Review of a minibinder against a MaoC-like domain-containing protein

The starting design was an 89-residue minibinder that laid its first strand along a strand of the target, a MaoC-like domain-containing protein, and set three helices against the neighboring surface.

Target sequence: MTQHSVLFQTEQIAAYARASGDMNPIHLDEKFARSVGLPGVIAHGMLQMSIAAVVAGKAAGGPQRLRRFACRFAGMVEPGDTVTFSAEPTEPGRLQVRAVNQHGDVILTKAYAEFEPGLPPLDDDDAA

Starting binder sequence: MLEITAESNDGGTGTISINGKKLSQESKTMIARQLLAGEVLKQFSDKNFDEEKLKKAVKQLKEMFEKSGIDTSKIDLKKIYKDIKKEIQ

The binder's strand and following loop made backbone hydrogen bonds with target Arg67, Phe69, Cys71 and Phe73. On its first helix, Arg33, Gln34 and Ala37 met the target's Tyr16 to Ser20 stretch, while Leu35, Glu39, Leu41 and Lys42 lay along the target helix running from Met46 to Val54. Its second helix touched target Pro63, and its third covered target Gln12, Ala15, Arg18 and Ala19.

All structures and changes in binding described here were computed, and none was checked by measurement. Each round altered the template, meaning the best design up to that point, and was compared with it.

Round 1. Asparagine in place of binder Arg33 sharply decreased predicted affinity. The arginine had hydrogen-bonded to the backbone of target Ala19 and rested on Ser20, whereas the variant could not be placed reliably. Asparagine is polar but much shorter, and probably could not reach that backbone from the first helix. The template stayed.

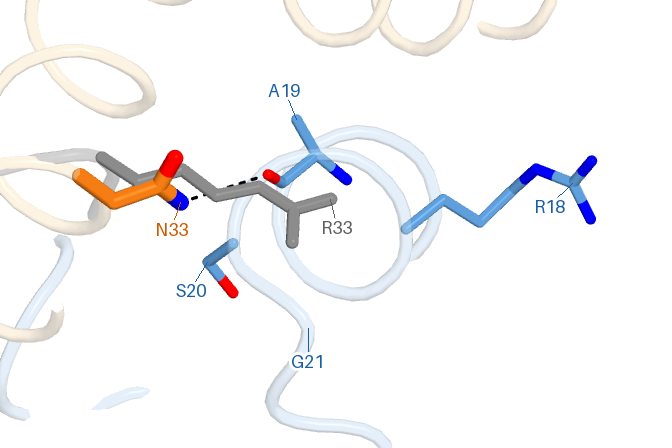
Asparagine in place of Arg33 near target Arg18, Ala19, Ser20 and Gly21, with the old side chain gray, the new one orange and the target's residues blue. Each close-up shows one of several predicted models, with close polar atoms joined by dashes; the text counts only contacts that most of the models share.

Round 2. With proline in place of binder Ala6 and asparagine in place of Leu41, the modelled interaction got much weaker. Ala6 had touched target Phe73, and Leu41 had lain against target Gln12 and Leu47. No dependable pose emerged. A polar amide is a poor partner for leucine, and proline removes a backbone hydrogen-bond donor, so either could have contributed. Neither was kept.

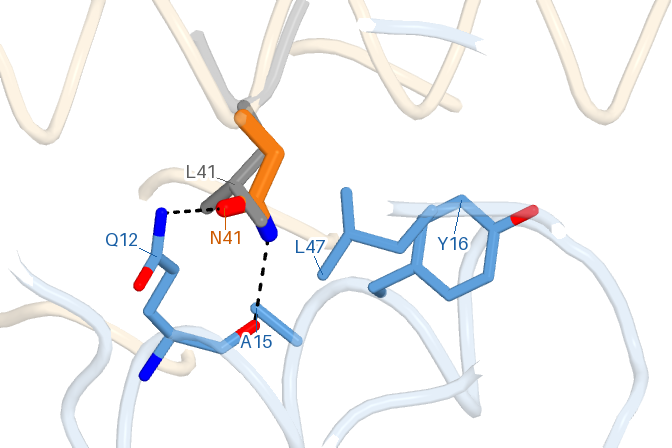
Asparagine in place of Leu41, with target Gln12, Ala15, Tyr16 and Leu47.

Round 3. Tyrosine in place of binder Arg33, together with aspartate in place of Glu39, brought a large decrease in predicted affinity. The binding position became uncertain. A rigid ring may have been unable to reproduce arginine's bond to target Ala19, while aspartate shortened the side chain that had rested on target Val54. The pair was dropped, with the blame unassigned.

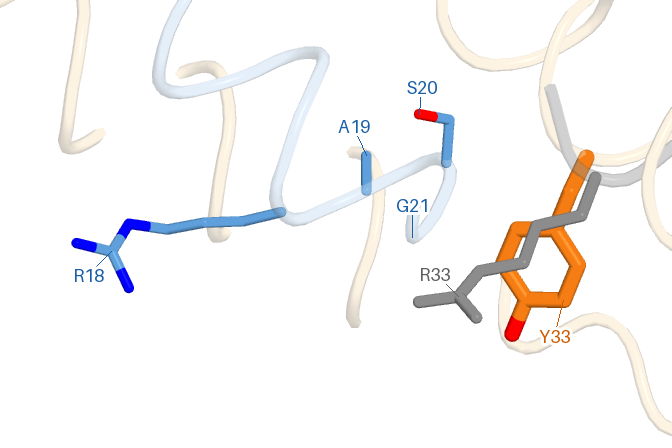
Tyrosine in place of Arg33, beside target Arg18, Ala19, Ser20 and Gly21.

Round 4. Methionine in place of binder Ile84 and leucine in place of Ile88 weakened the modelled interaction. On the third helix, Ile84 had covered target Ala15 and Ala19, and Ile88 had met target Gln12. Both substitutions preserved hydrophobic character, so shape may have mattered, but the pose was too uncertain to show how. The template was unchanged.

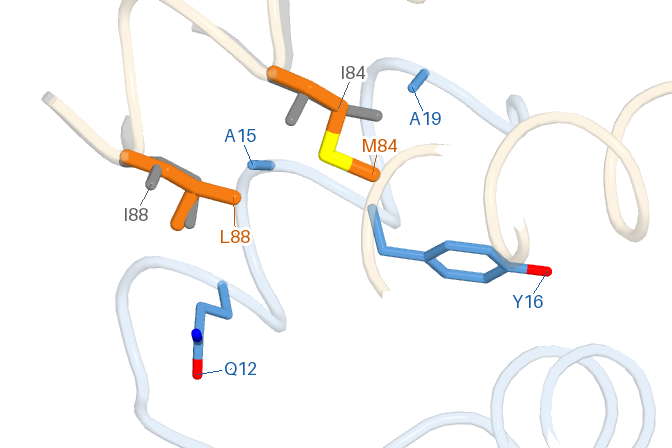
Methionine in place of Ile84 and leucine in place of Ile88, with target Gln12, Ala15, Tyr16 and Ala19.

Round 5. Glycine in place of binder Asp10 increased predicted affinity. Neither residue made lasting contact with the target from this loop, although binder Leu61 newly reached target Pro63. Glycine may have let the loop turn more easily, but the contacts offered no direct explanation. This design became the template.

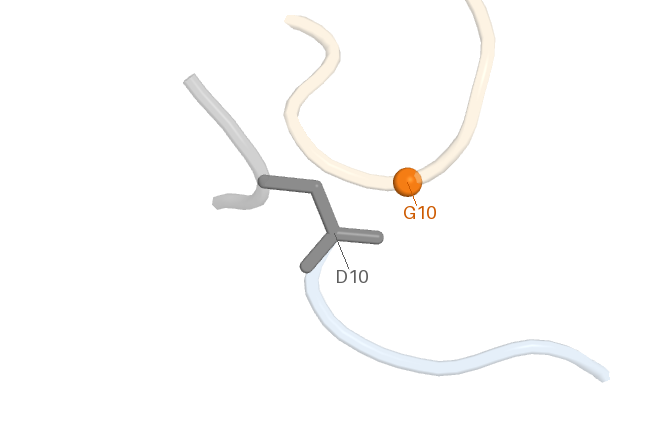
Glycine in place of Asp10, with the old binder laid onto the new pose and no target residue close enough to draw.

Round 6. Asparagine in place of binder Gly38 and serine in place of Glu39 made the modelled interaction far weaker. Gly38 had just grazed target Tyr16, Leu47, Ser50 and Ile51, and Glu39 had leaned on Val54. The variant had no trustworthy pose. A side chain at position 38 plausibly crowded the closely approaching helices, although serine's shorter reach could also have counted. Both were discarded.

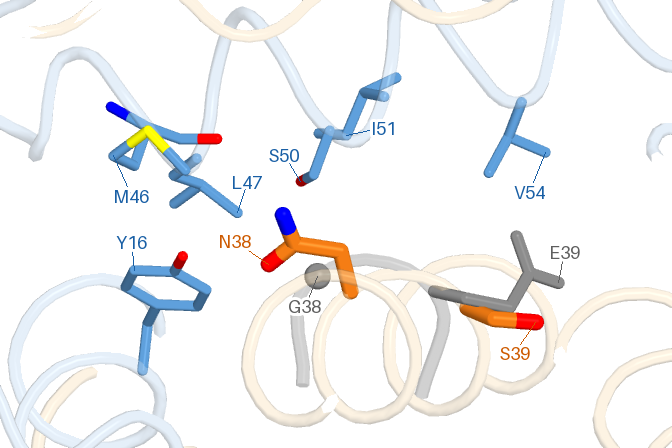
Asparagine in place of Gly38 and serine in place of Glu39, laid onto the earlier design's pose by target Tyr16, Leu47, Ser50, Ile51 and Val54.

Round 7. Arginine in place of binder Leu41 and lysine in place of Glu87 cut predicted affinity steeply. No convincing complex was found. On the earlier pose, arginine would have put a charge against target Leu47, and lysine would have faced the positive target Arg18, which Glu87 had touched along with Ala14 and Ala15. Either mismatch could have hurt, and the template stood.

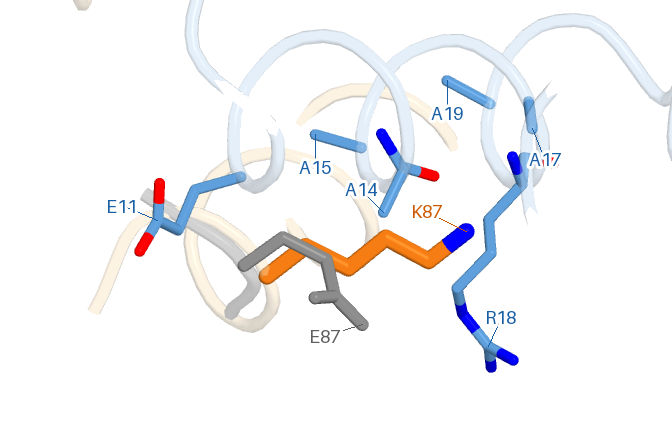
Lysine in place of Glu87, laid onto the earlier design's pose near target Ala14, Ala15 and Arg18.

Round 8. With lysine in place of both binder Thr5 and Glu7, predicted affinity decreased. The original residues had paired with the backbone of target Phe69, Cys71 and Phe73, and Glu7 had formed a salt bridge with target Arg72. The new Lys5 sat near target Arg68 and Lys7 near Arg72, suggesting that repulsion had disturbed the strand pairing. Neither went forward.

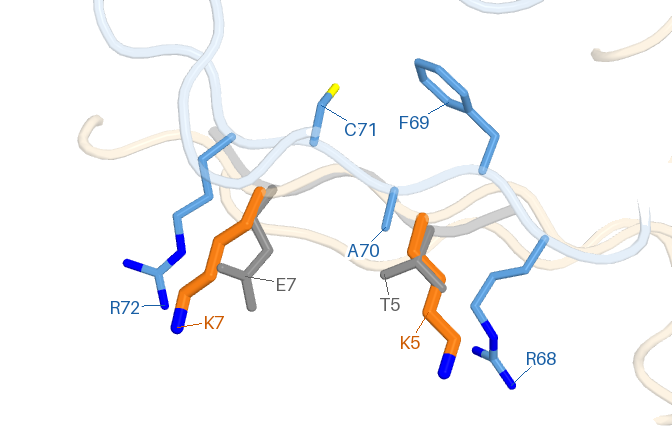
Lysine in place of Thr5 and Glu7, along target Arg68 to Arg72.

Round 9. Phenylalanine in place of binder Lys42 and leucine in place of Ile88 strengthened the modelled interaction. The ring kept lysine's contacts with target His4, Ile51 and Val54 and added Lys58. Leu88 stayed on target Gln12 but left Ala15. Elsewhere, binder Arg33 and Lys79 gained bonds to the backbone of target Ser20 and Arg18, respectively. An aromatic ring probably suited the largely nonpolar patch better than a charge, though its effect was not isolated. Both substitutions entered the template.

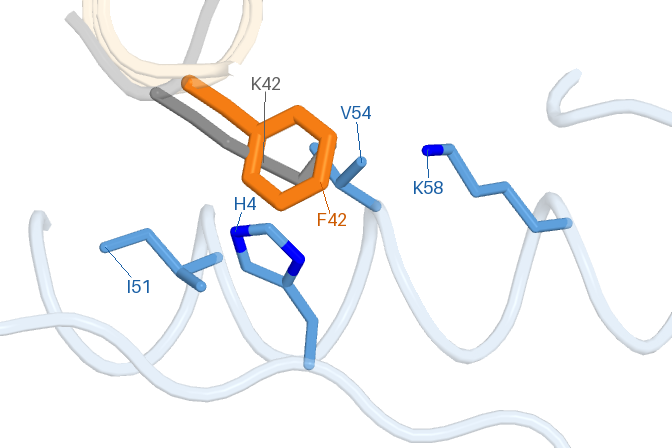
Phenylalanine in place of Lys42, among target His4, Ile51, Val54 and Lys58.

Round 10. Tyrosine in place of binder Ile80 produced a large drop in predicted affinity. Isoleucine had touched target Ala19, and tyrosine also reached Ala15 and Tyr16. However, binder Lys79 lost its bond to target Arg18, and binder Asp83 came away from Arg18 and Ala19. The bulky ring seemed to prop the third helix off the surface, and it was not retained.

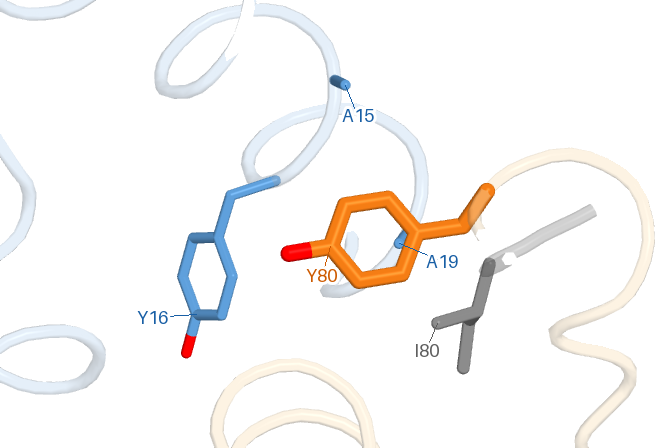
Tyrosine in place of Ile80, with the old binder laid onto the new pose by target Ala15, Tyr16 and Ala19.

Round 11. The modelled interaction got weaker with phenylalanine in place of binder Asn9 and glutamate in place of Gln60. Phe9 preserved the backbone bond to target Phe73 and added packing against Arg72 and Ala74. Glu60 remained on target Pro63 but lost Gln64. These modest changes did not clearly account for the decline, and the template was kept.

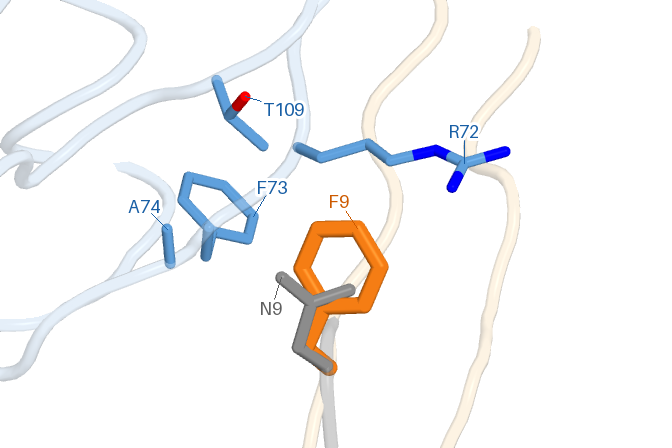
Phenylalanine in place of Asn9, near target Arg72, Phe73 and Ala74.

Round 12. Aspartate in place of binder Gln34 and phenylalanine in place of Glu87 lowered predicted affinity. Asp34 kept the backbone hydrogen bond with target Tyr16 and the contact with Met46 but lost Ser20, and neighboring binder Arg33 lost its bond to target Ala19. Phe87 added target Arg18 to its Ala15 contact. A short, charged side chain at position 34 may have unsettled this region, though the effects were not separated. Both were set aside.

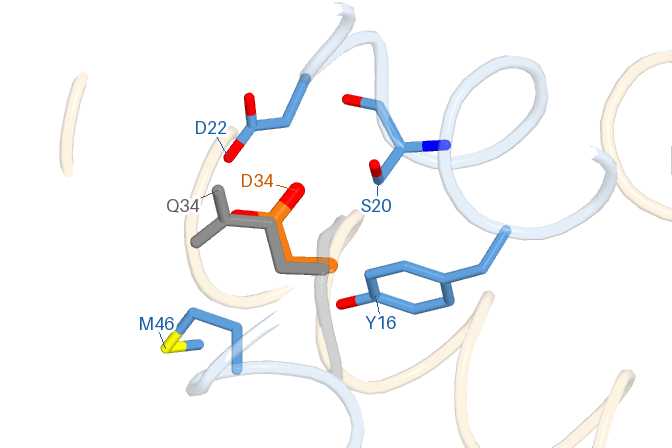
Aspartate in place of Gln34, with target Tyr16, Ser20, Asp22 and Met46.

Round 13. Glutamine in place of binder Leu35 and proline in place of Glu63 gave a weaker modelled interaction. Gln35 gained a hydrogen bond to the backbone of target Ser50 but gave up leucine's packing on Met46. The proline lost glutamate's faint contact with target Gln64, and binder Arg33 parted from target Ser20. Reduced hydrophobic packing or a proline-strained second helix could have been responsible. The template remained.

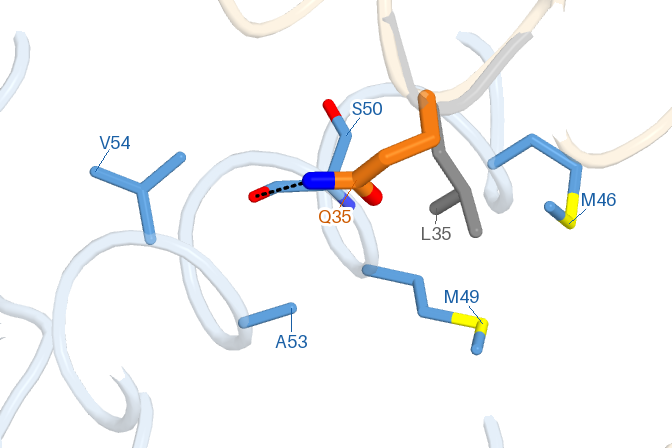
Glutamine in place of Leu35, near target Met46, Met49, Ser50 and Val54.

Round 14. Leucine in place of binder Met1 and threonine in place of Ser45 left predicted affinity about the same. Methionine's marginal contact with target Arg67 vanished, while threonine sat more fully against target Gln12 than serine had. Small gains and losses along the third helix may have balanced out. Neither substitution was adopted.

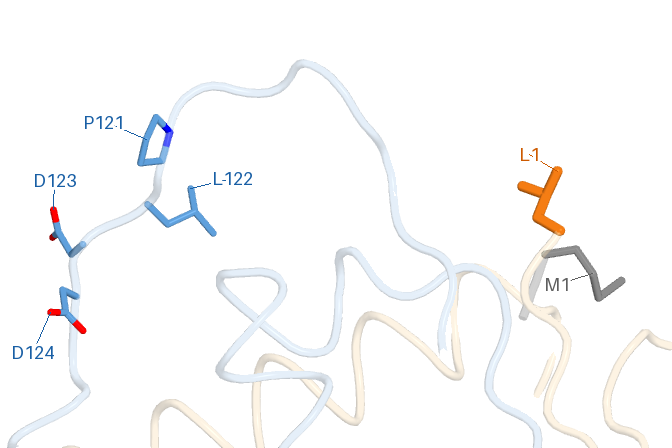
Leucine in place of Met1, with target Pro121, Leu122, Asp123 and Asp124.

Round 15. With proline in place of binder Ala6 and glutamine in place of Lys79, predicted affinity increased. The pose shifted: position 6 moved from target Phe73 to Leu66 and Arg67, binder Leu2 paired with target Cys71 and touched Met49, and binder Met1 reached target Lys110. Gln79 lost lysine's bond to target Arg18. Proline may have encouraged the new strand arrangement, though it was never tested alone. Its acceptance here suggested that Asn41 had been the larger problem in round 2, albeit on a different template. Both substitutions were carried forward.

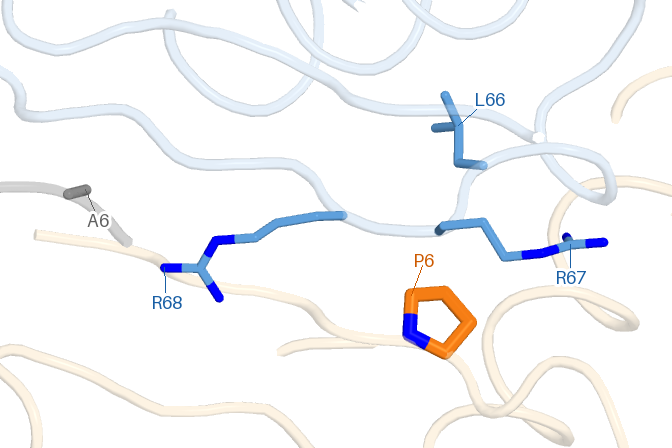
Proline in place of Ala6, with the old binder laid onto the new pose by target Leu66, Arg67 and Arg68.

Round 16. Methionine in place of binder Gln34 greatly weakened the modelled interaction. Its contacts with target Tyr16, Ser20 and Met46 matched glutamine's, so they did not explain the result. Farther off, the binder's strand lost contacts with target Arg68, Phe69 and Arg72. Glutamine's neutral amide, absent from both methionine and aspartate, may have mattered. The template kept Gln34.

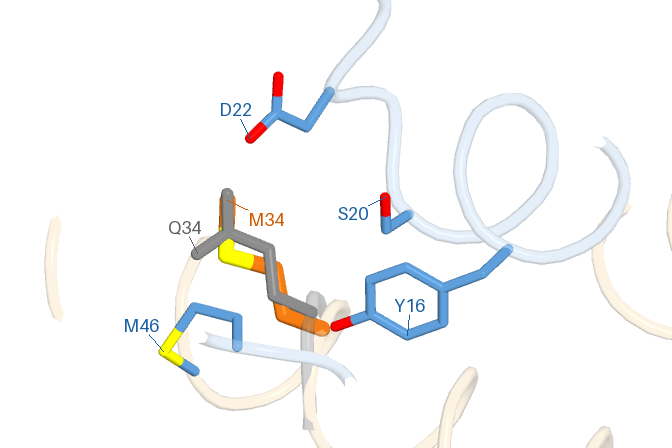
Methionine in place of Gln34, with target Tyr16, Ser20, Asp22 and Met46.

Round 17. Methionine in place of both binder Gln34 and Leu35 decreased predicted affinity by a wide margin. Met34 again held its local contacts, and position 35 traded target Ser50 for Met46. The pose moved, and the binder's strand lost its bond to target Cys71 and its packing on Phe69. Met34 alone had already caused a large decline, and Met35 did not rescue it. Neither was kept.

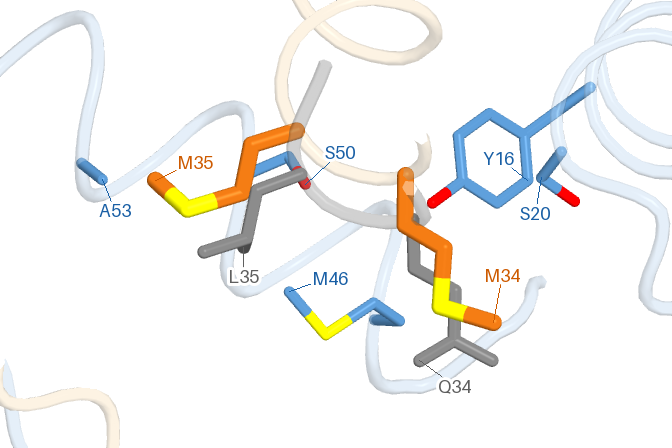
Methionine in place of Gln34 and Leu35, with target Tyr16, Ser20, Met46, Ser50 and Ala53.

The best design was the template from round 15, carrying proline in place of Ala6, glycine in place of Asp10, phenylalanine in place of Lys42, glutamine in place of Lys79 and leucine in place of Ile88. Its predicted affinity was far higher than the starting design's, and its interface was modelled with confidence.

Final binder sequence: MLEITPESNGGGTGTISINGKKLSQESKTMIARQLLAGEVLFQFSDKNFDEEKLKKAVKQLKEMFEKSGIDTSKIDLKQIYKDIKKELQ

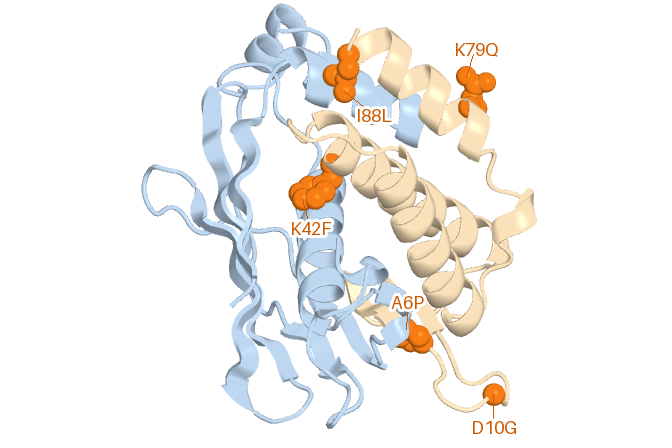
The whole final complex, with the target pale blue, the binder pale orange and the side chains that differ from the start as orange spheres.

The predictions favored a binder anchored by its first helix. Long, hydrogen-bonding Arg33 and neutral, polar Gln34 suited target Tyr16, Ala19 and Ser20, with the clearest evidence coming from their single substitutions. Paired substitutions pointed more tentatively to glycine at binder position 38, leucine at 35 and 41, and an aromatic ring at 42 against target Ile51 and Val54.

They also favored backbone pairing with target Phe69 and Cys71, and moderately sized aliphatic residues at binder positions 80 and 84 over target Ala15 and Ala19. In the final model, binder Glu3 and Glu87 formed salt bridges with target Arg68 and Arg18, respectively. The features to avoid, on these predictions, were positive charges facing the target's arginines, polar side chains against target Leu47, and added bulk at binder position 38 or 80.